Editing a nanobody against a Tistrella antitoxin domain protein

The target is an antitoxin Xre/MbcA/ParS-like toxin-binding domain-containing protein from Tistrella: MEPTAHVRIRHSGRILARAAEVFGSREGAERWLQTPSPALDRHRPIDLLRTRRGRTLVETLLARLDYGVYV

The starting nanobody, numbered sequentially along the chain: QVQLQESGGGLVQAGGSLRLSCAASGTDSFILYMGWYRQAPGKEREFVATIKRNGRTNYADSVKGRFTISRDNAKNTVYLQMNSLKPEDTAVYYCAVVPVDSVSLSGKEYYWGQGTQVTVSS

In silico complex, binder last:
Amino acid sequence: MEPTAHVRIRHSGRILARAAEVFGSREGAERWLQTPSPALDRHRPIDLLRTRRGRTLVETLLARLDYGVYV
Amino acid sequence: QVQLQESGGGLVQAGGSLRLSCAASGTDSFILYMGWYRQAPGKEREFVATIKRNGRTNYADSVKGRFTISRDNAKNTVYLQMNSLKPEDTAVYYCAVVPVDSVSLSGKEYYWGQGTQVTVSS
Repeated sequence: MEPTAHVRIRHSGRILARAAEVFGSREGAERWLQTPSPALDRHRPIDLLRTRRGRTLVETLLARLDYGVYV
Repeated sequence: QVQLQESGGGLVQAGGSLRLSCAASGTDSFILYMGWYRQAPGKEREFVATIKRNGRTNYADSVKGRFTISRDNAKNTVYLQMNSLKPEDTAVYYCAVVPVDSVSLSGKEYYWGQGTQVTVSS
């Protein structure tokens, strides 16, 4: 049995909340999650949340998006 | 291709004000960061101000309290209100943006405007 929807929902909820902080709205975060990302080899971030490795990649990208602009 | 259109530069007396604008076009991607940098002759480019899509701002110490950065997400436009201008603010001001699609797991790419001259006379 795959890790259940409850586990993915909990991890996805944390990732959604993190993304909403980065993008300034839940709507922006949801749009980003559903949009193919060049940084993720054109995968949608939401499609990577099924696996631990995919979640790690998405969280790493969010951390880079949140980190300040280089001066 | 991201295209940046800067405006609002010019000549102003010390103590005066200018408002810079920079409109970004040519991308469907969210613009994550928008900001202003400046370069005086013979000096390295220096940070002035940035604003994130979530509204968070950062300012260089030299402009804090005098300059205000803002953005209009619907227009993909960033503004810099510059008050109490001093001769040392004289520089070419560059708009810079970071679309979300230019951020990778190993780096970011900035898109830069052509620059607009600001000259503050004594």

All structures and binding effects here are computed predictions, not laboratory measurements.

Round 1. Phe30Leu+Ser106Leu leaves predicted affinity about level, so the starting design remains the parent sequence. In the binder's CDR1, Leu30 covers target Phe23, Gly28 and Arg31 as Phe30 does, suggesting that an aromatic ring is optional there. Leu106 in CDR3 finds no lasting partner, and neighboring Leu105 loses target Thr60 and Leu61.

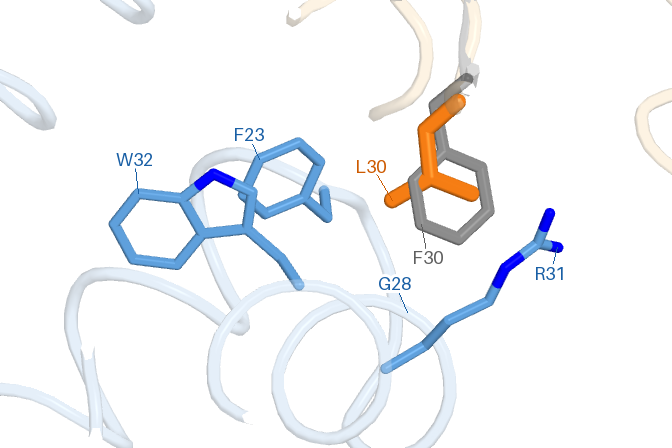
Phe30Leu beside target Phe23, Gly28, Arg31 and Trp32, with the old side chain gray, the new one orange and the target blue. The close-ups each come from a single predicted structure, whose polar contacts are dashed; the description keeps to bonds found in a majority of the models.

Round 2. With Val103Pro+Tyr110Ala, predicted affinity falls, and the pair is dropped. These CDR3 residues originally rest on the target, Val103 on Arg64 and Leu65, and Tyr110 on Val69. Proline restricts the backbone and alanine removes a ring, but the variant cannot be placed reliably, so either explanation is tentative.

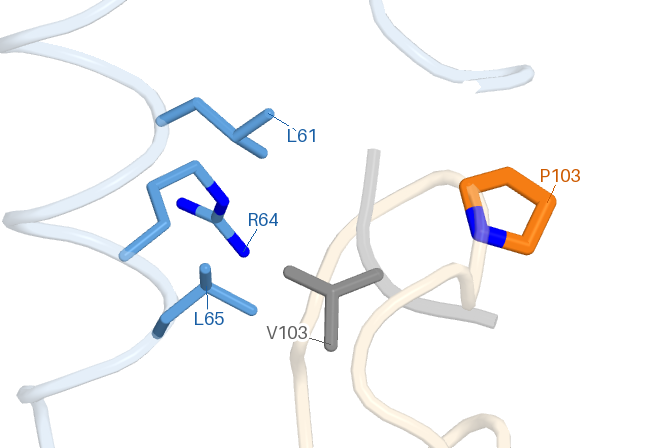
Val103Pro laid onto the earlier design's pose, near target Leu61, Arg64 and Leu65.

Round 3. Arg53Phe+Arg56Glu ranks lower and is discarded. In the parent's CDR2, Arg53 lies against target Phe23 and Arg56 forms a salt bridge with target Glu21. Reversing that charge could introduce repulsion, though the new binding geometry is too uncertain to confirm it.

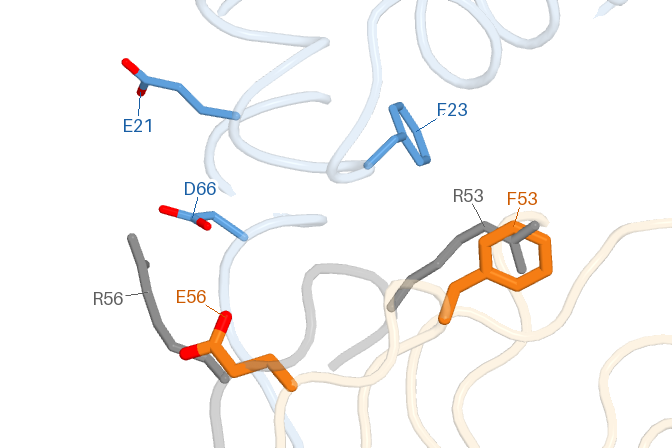
Arg53Phe+Arg56Glu with target Glu21, Phe23 and Asp66.

Round 4. Predicted binding is weaker for Val100His+Lys108Glu, so the parent stays. In CDR3, Val100 contacts target Phe23 and Leu65, while Lys108 hydrogen-bonds to the backbone of target Tyr67. Histidine may be too polar for that greasy patch, and glutamate cannot replace lysine as a donor. No dependable pose emerges to test these ideas.

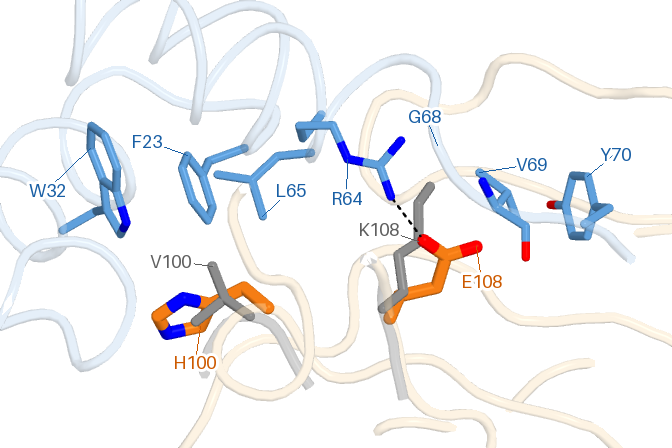
Val100His+Lys108Glu among target Phe23, Trp32, Arg64, Leu65, Val69 and Tyr70.

Round 5. Arg53Phe+Asn54His comes out behind in the prediction and is set aside. The pair alters the binder's contact with target Phe23 and replaces Asn54, which hydrogen-bonds to the backbone of target Glu21. Two rings may crowd CDR2, but the variant's position is unresolved and neither edit can be singled out.

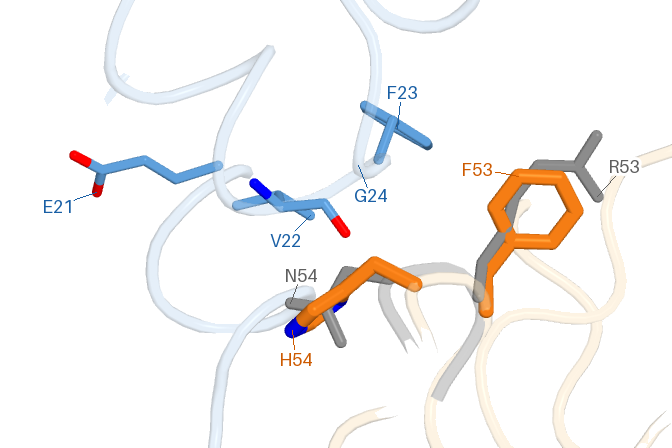
Arg53Phe+Asn54His next to target Glu21, Val22, Phe23 and Gly24.

Round 6. Predicted affinity decreases with Asn54Phe+Tyr110Lys, which is not kept. Phenylalanine cannot make asparagine's hydrogen bond to target Glu21, and lysine replaces the ring lying on target Val69 with a flexible, charged chain. Either might matter, although the modelled complex is unreliable.

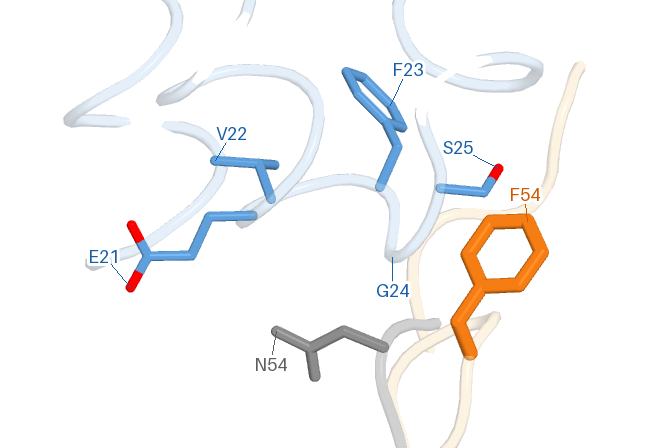
Asn54Phe alongside target Glu21, Val22, Phe23, Gly24 and Ser25.

Round 7. Arg53Ile raises predicted affinity sharply, and this variant becomes the parent sequence. Both side chains touch target Phe23, so the contacts alone do not explain the gain. A compact hydrophobic residue plausibly fits that ring without bringing a charge to it. Phenylalanine here ranks lower in rounds 3 and 5, perhaps through its bulk or its accompanying edits.

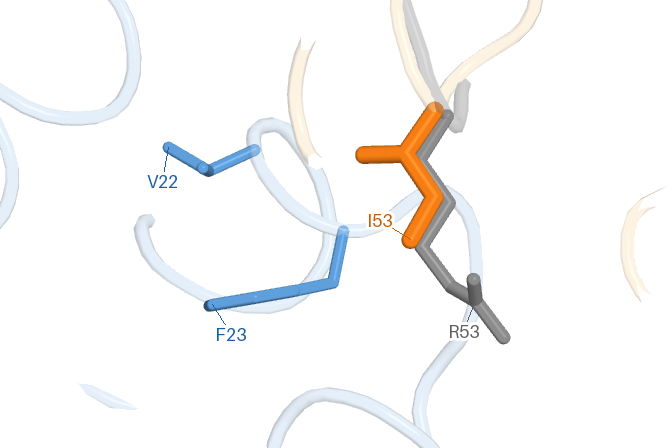
Arg53Ile facing target Val22 and Phe23.

Round 8. Phe30Trp+Gly107Asn barely moves predicted affinity, and the parent is retained. Trp30 keeps target Phe23, Arg31 and Trp32 but loses Gly28. Binder Asn107 adds a backbone hydrogen bond to target Arg64, and binder Lys52 gains a salt bridge to target Asp66, while binder Val100 leaves target Leu65. These shifts may cancel.

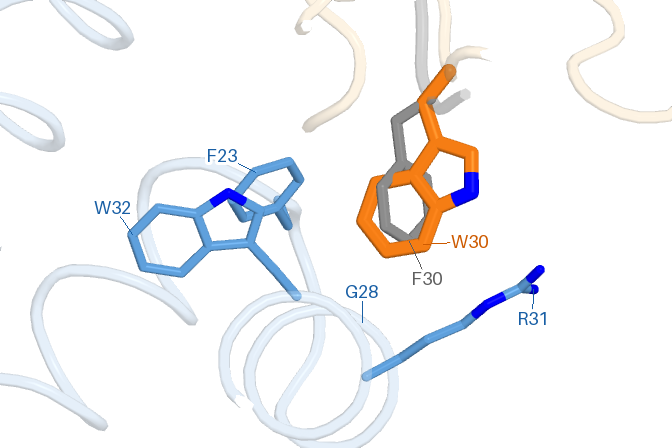
Phe30Trp with target Phe23, Gly28, Arg31 and Trp32.

Round 9. Asn58Gly+Ser104Phe ranks about the same as the parent and is not adopted. Gly58 gives up a faint contact with target Tyr70. Phe104 settles on target Ala39 and Leu61 and bonds through its backbone to target Arg64. Among other shifts, binder Asp101 loses target Pro38 and binder Leu105 loses target Thr60, possibly offsetting the new packing.

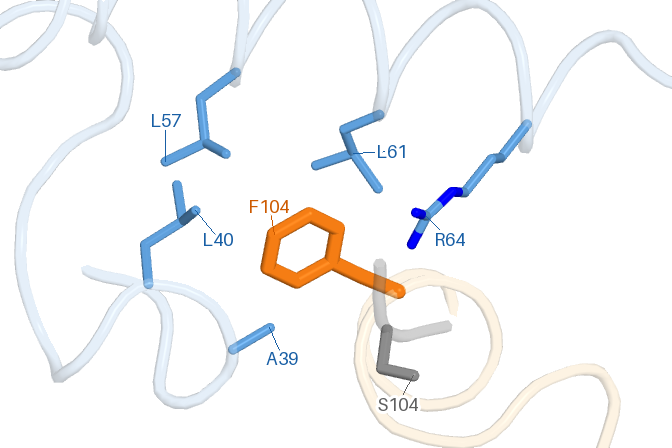
Ser104Phe near target Ala39, Leu40, Leu57, Leu61 and Arg64.

Round 10. Predicted affinity rises with Leu32Ile+Asn58Tyr, and both edits carry forward. Ile32 in CDR1 meets the same target residues as leucine, Phe23 and Leu65, while Tyr58 in CDR2 has no consistent partner in this model. Binder Lys52 gains its salt bridge to target Asp66, and binder Phe30 loses target Trp32. That bridge also appears in round 8 without a benefit, so the cause remains unclear.

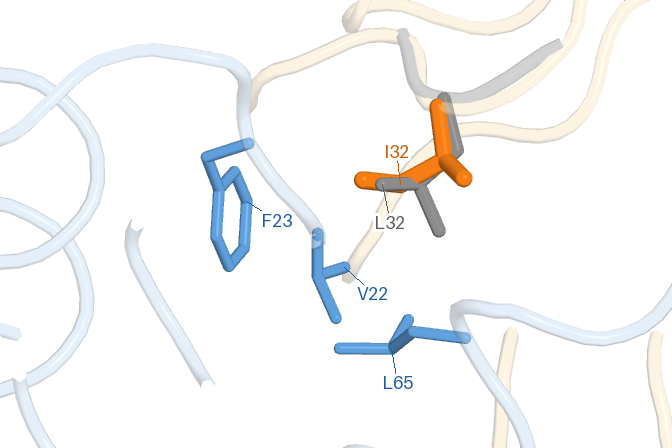
Leu32Ile beside target Val22, Phe23 and Leu65.

Round 11. For Phe30Ser+Tyr33Arg, predicted binding is essentially unchanged, and the parent stands. Ser30 loses the packing on target Phe23, Gly28 and Arg31. Arg33, also in CDR1, keeps tyrosine's hydrogen bonds to the target backbone at Asp66 and Tyr67, but loses the one to Leu65 and the packing on Tyr67 and Val69. The contacts do not show why these losses are tolerated.

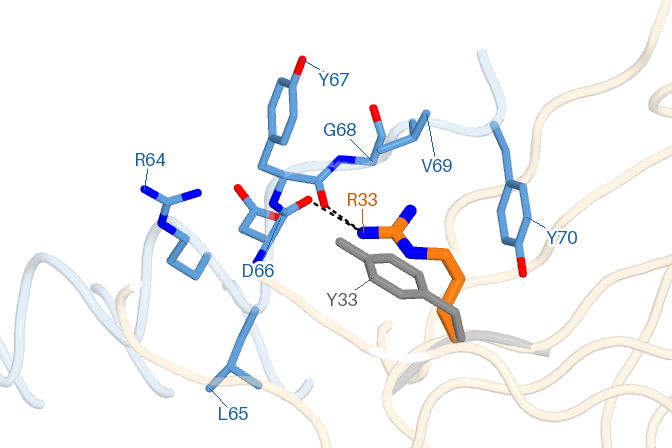
Tyr33Arg along the target stretch from Arg64 to Tyr70.

Round 12. Val98Leu makes little difference to predicted affinity and is left out. Neither side chain at this CDR3 position holds a contact with the target, which probably explains the tolerance. Elsewhere, contacts reshuffle, with binder Tyr33 trading backbone partners Leu65 and Tyr67 on the target for Gly68.

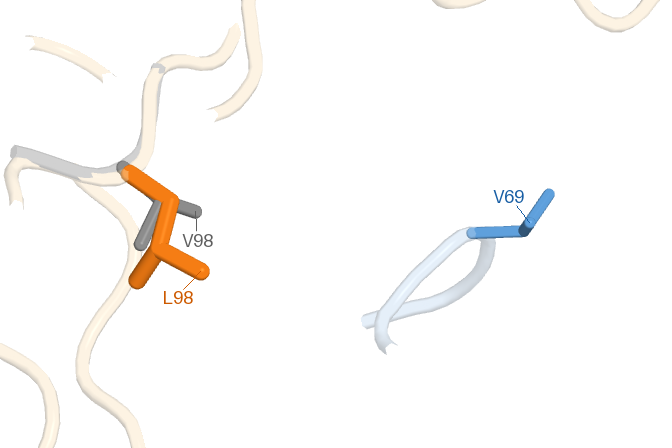
Val98Leu shown with target Val69.

Round 13. Phe30Gln+Leu105Phe comes out ahead in the prediction and gives the new parent sequence. Gln30 preserves the packing on target Phe23, Gly28 and Arg31 and adds a hydrogen bond to the Gly28 backbone. Phe105 keeps leucine's contacts with target Thr60 and Leu61 and its backbone bond to Arg64, and extends the packing to Ala39, Leu40, Leu57 and Arg64. Binder framework residue Tyr37 also gains a bond to the backbone of target Val71. Better filling of a largely hydrophobic pocket is a plausible reason, but neither edit is tested alone.

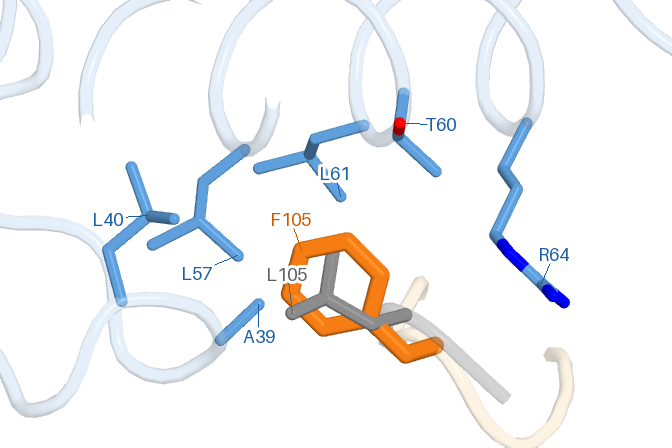
Leu105Phe among target Ala39, Leu40, Leu57, Thr60, Leu61 and Arg64.

Round 14. Ser104Lys holds predicted affinity roughly steady, leaving the parent in place. Serine only grazes target Ala39 and Arg64, and lysine does much the same while also brushing Pro38. Together with round 9, this suggests a permissive position.

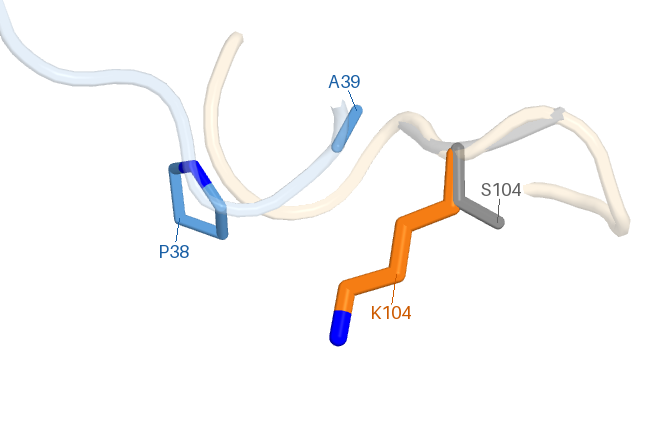
Ser104Lys near target Pro38 and Ala39.

Round 15. Gln30Ala+Lys52Asn lowers predicted affinity and is rejected. Ala30 loses all of glutamine's contacts. Asn52 only skims target Asp66 and Gly68, giving up lysine's salt bridge and hydrogen bond to Asp66, and new contacts from binder Tyr33 and Asn54 do not compensate. Since a small residue at binder position 30 is tolerated in round 11, the lost lysine is a reasonable but unproven suspect.

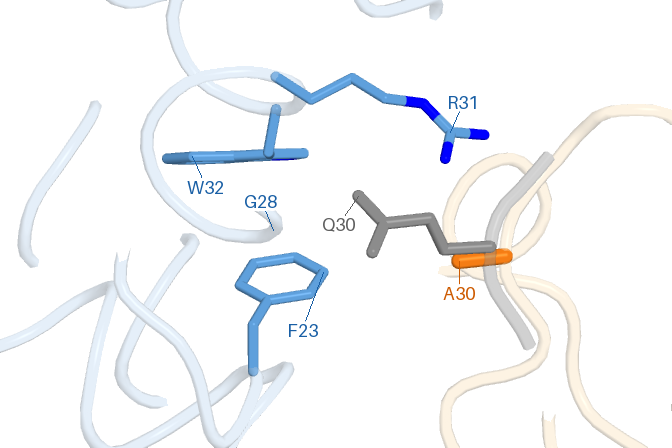
Gln30Ala with target Phe23, Gly28, Arg31 and Trp32.

Round 16. With Asn54Tyr+Phe105Trp, predicted binding is much weaker, and neither edit is kept. Tyr54 exchanges the bond to the target Glu21 backbone for packing on Val22 and a hydrogen bond to Asp66. Trp105 bonds to the backbone of target Ala39 but no longer packs against Ala39, Leu40 or Leu57. Tryptophan may be too large for the pocket, though every variant with a ring at binder position 54 also ranks lower.

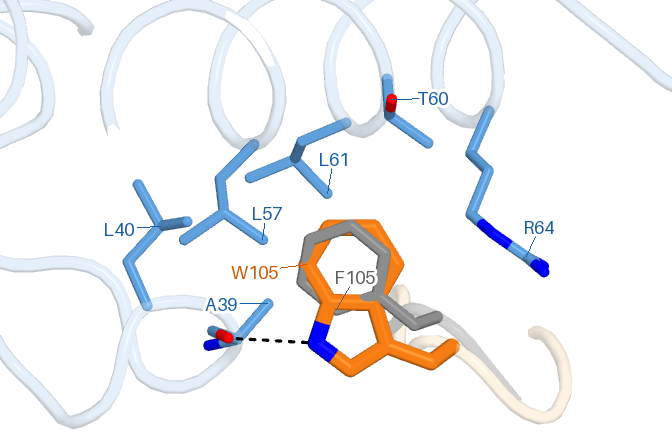
Phe105Trp beside target Ala39, Leu40, Leu57, Thr60, Leu61 and Arg64.

Round 17. Gln30Phe+Phe105Gly ranks lower, so the parent is unchanged. Phe30 adds packing on target Trp32 but loses the hydrogen bond to Gly28. Gly105 retains only the backbone bond to target Arg64. The emptied pocket is a likely cost, although the two effects are not separated.

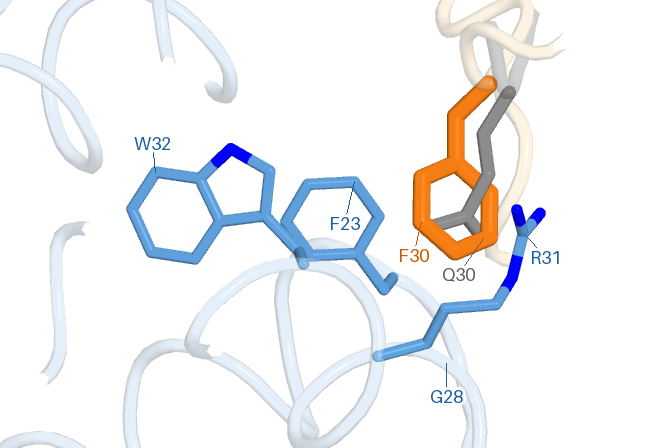
Gln30Phe next to target Phe23, Gly28, Arg31 and Trp32.

Round 18. Predicted affinity stays about the same with Tyr58Arg+Asp101Asn, which is not carried forward. Binder Tyr58 rests on target Val69 in the current parent, whereas Arg58 merely brushes target Tyr70, and binder Ile32 loses target Phe23. Asn101 sits on target Pro38 just as aspartate does, suggesting that this contact needs no charge.

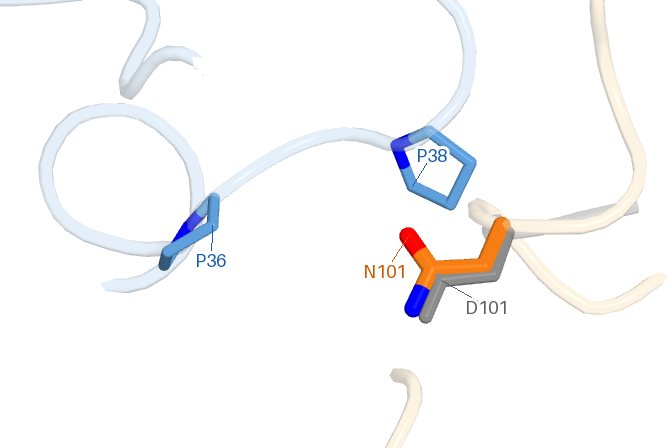
Asp101Asn with target Pro36 and Pro38.

The best design, from round 13, carries Phe30Gln+Leu32Ile+Arg53Ile+Asn58Tyr+Leu105Phe. It ranks far higher than the start and has a confidently predicted interface: QVQLQESGGGLVQAGGSLRLSCAASGTDSQIIYMGWYRQAPGKEREFVATIKINGRTYYADSVKGRFTISRDNAKNTVYLQMNSLKPEDTAVYYCAVVPVDSVSFSGKEYYWGQGTQVTVSS

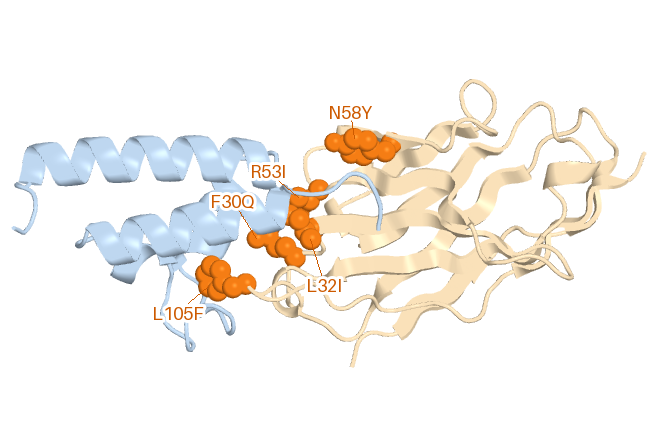
The whole final complex, with the target pale blue, the binder pale orange and side chains that differ from the start as orange spheres.

For this target, the predictions favor compact hydrophobic side chains around its Phe23 and Leu65. Binder Ile53 has the clearest support, with Ile32, Val100 and Val103 also covering this surface. Phenylalanine at binder position 105 appears to suit the pocket lined by target Ala39, Leu40, Leu57, Thr60, Leu61 and Arg64.

The favored polar contacts pair binder Lys52 with target Asp66, and let binder Gln30, Tyr33, Asn54 and Lys108 bond to the target backbone. Binder Tyr37 and Tyr110 hold the target's terminal Val71. Binder positions 30, 58, 98, 101 and 104 appear more forgiving.

The predictions argue against rings at binder position 54, glycine or tryptophan at 105, proline at 103, histidine at 100, acidic residues at 56 or 108, and removing Lys52 or Tyr110. All these cautions come from paired edits, many with uncertain poses, so they remain provisional.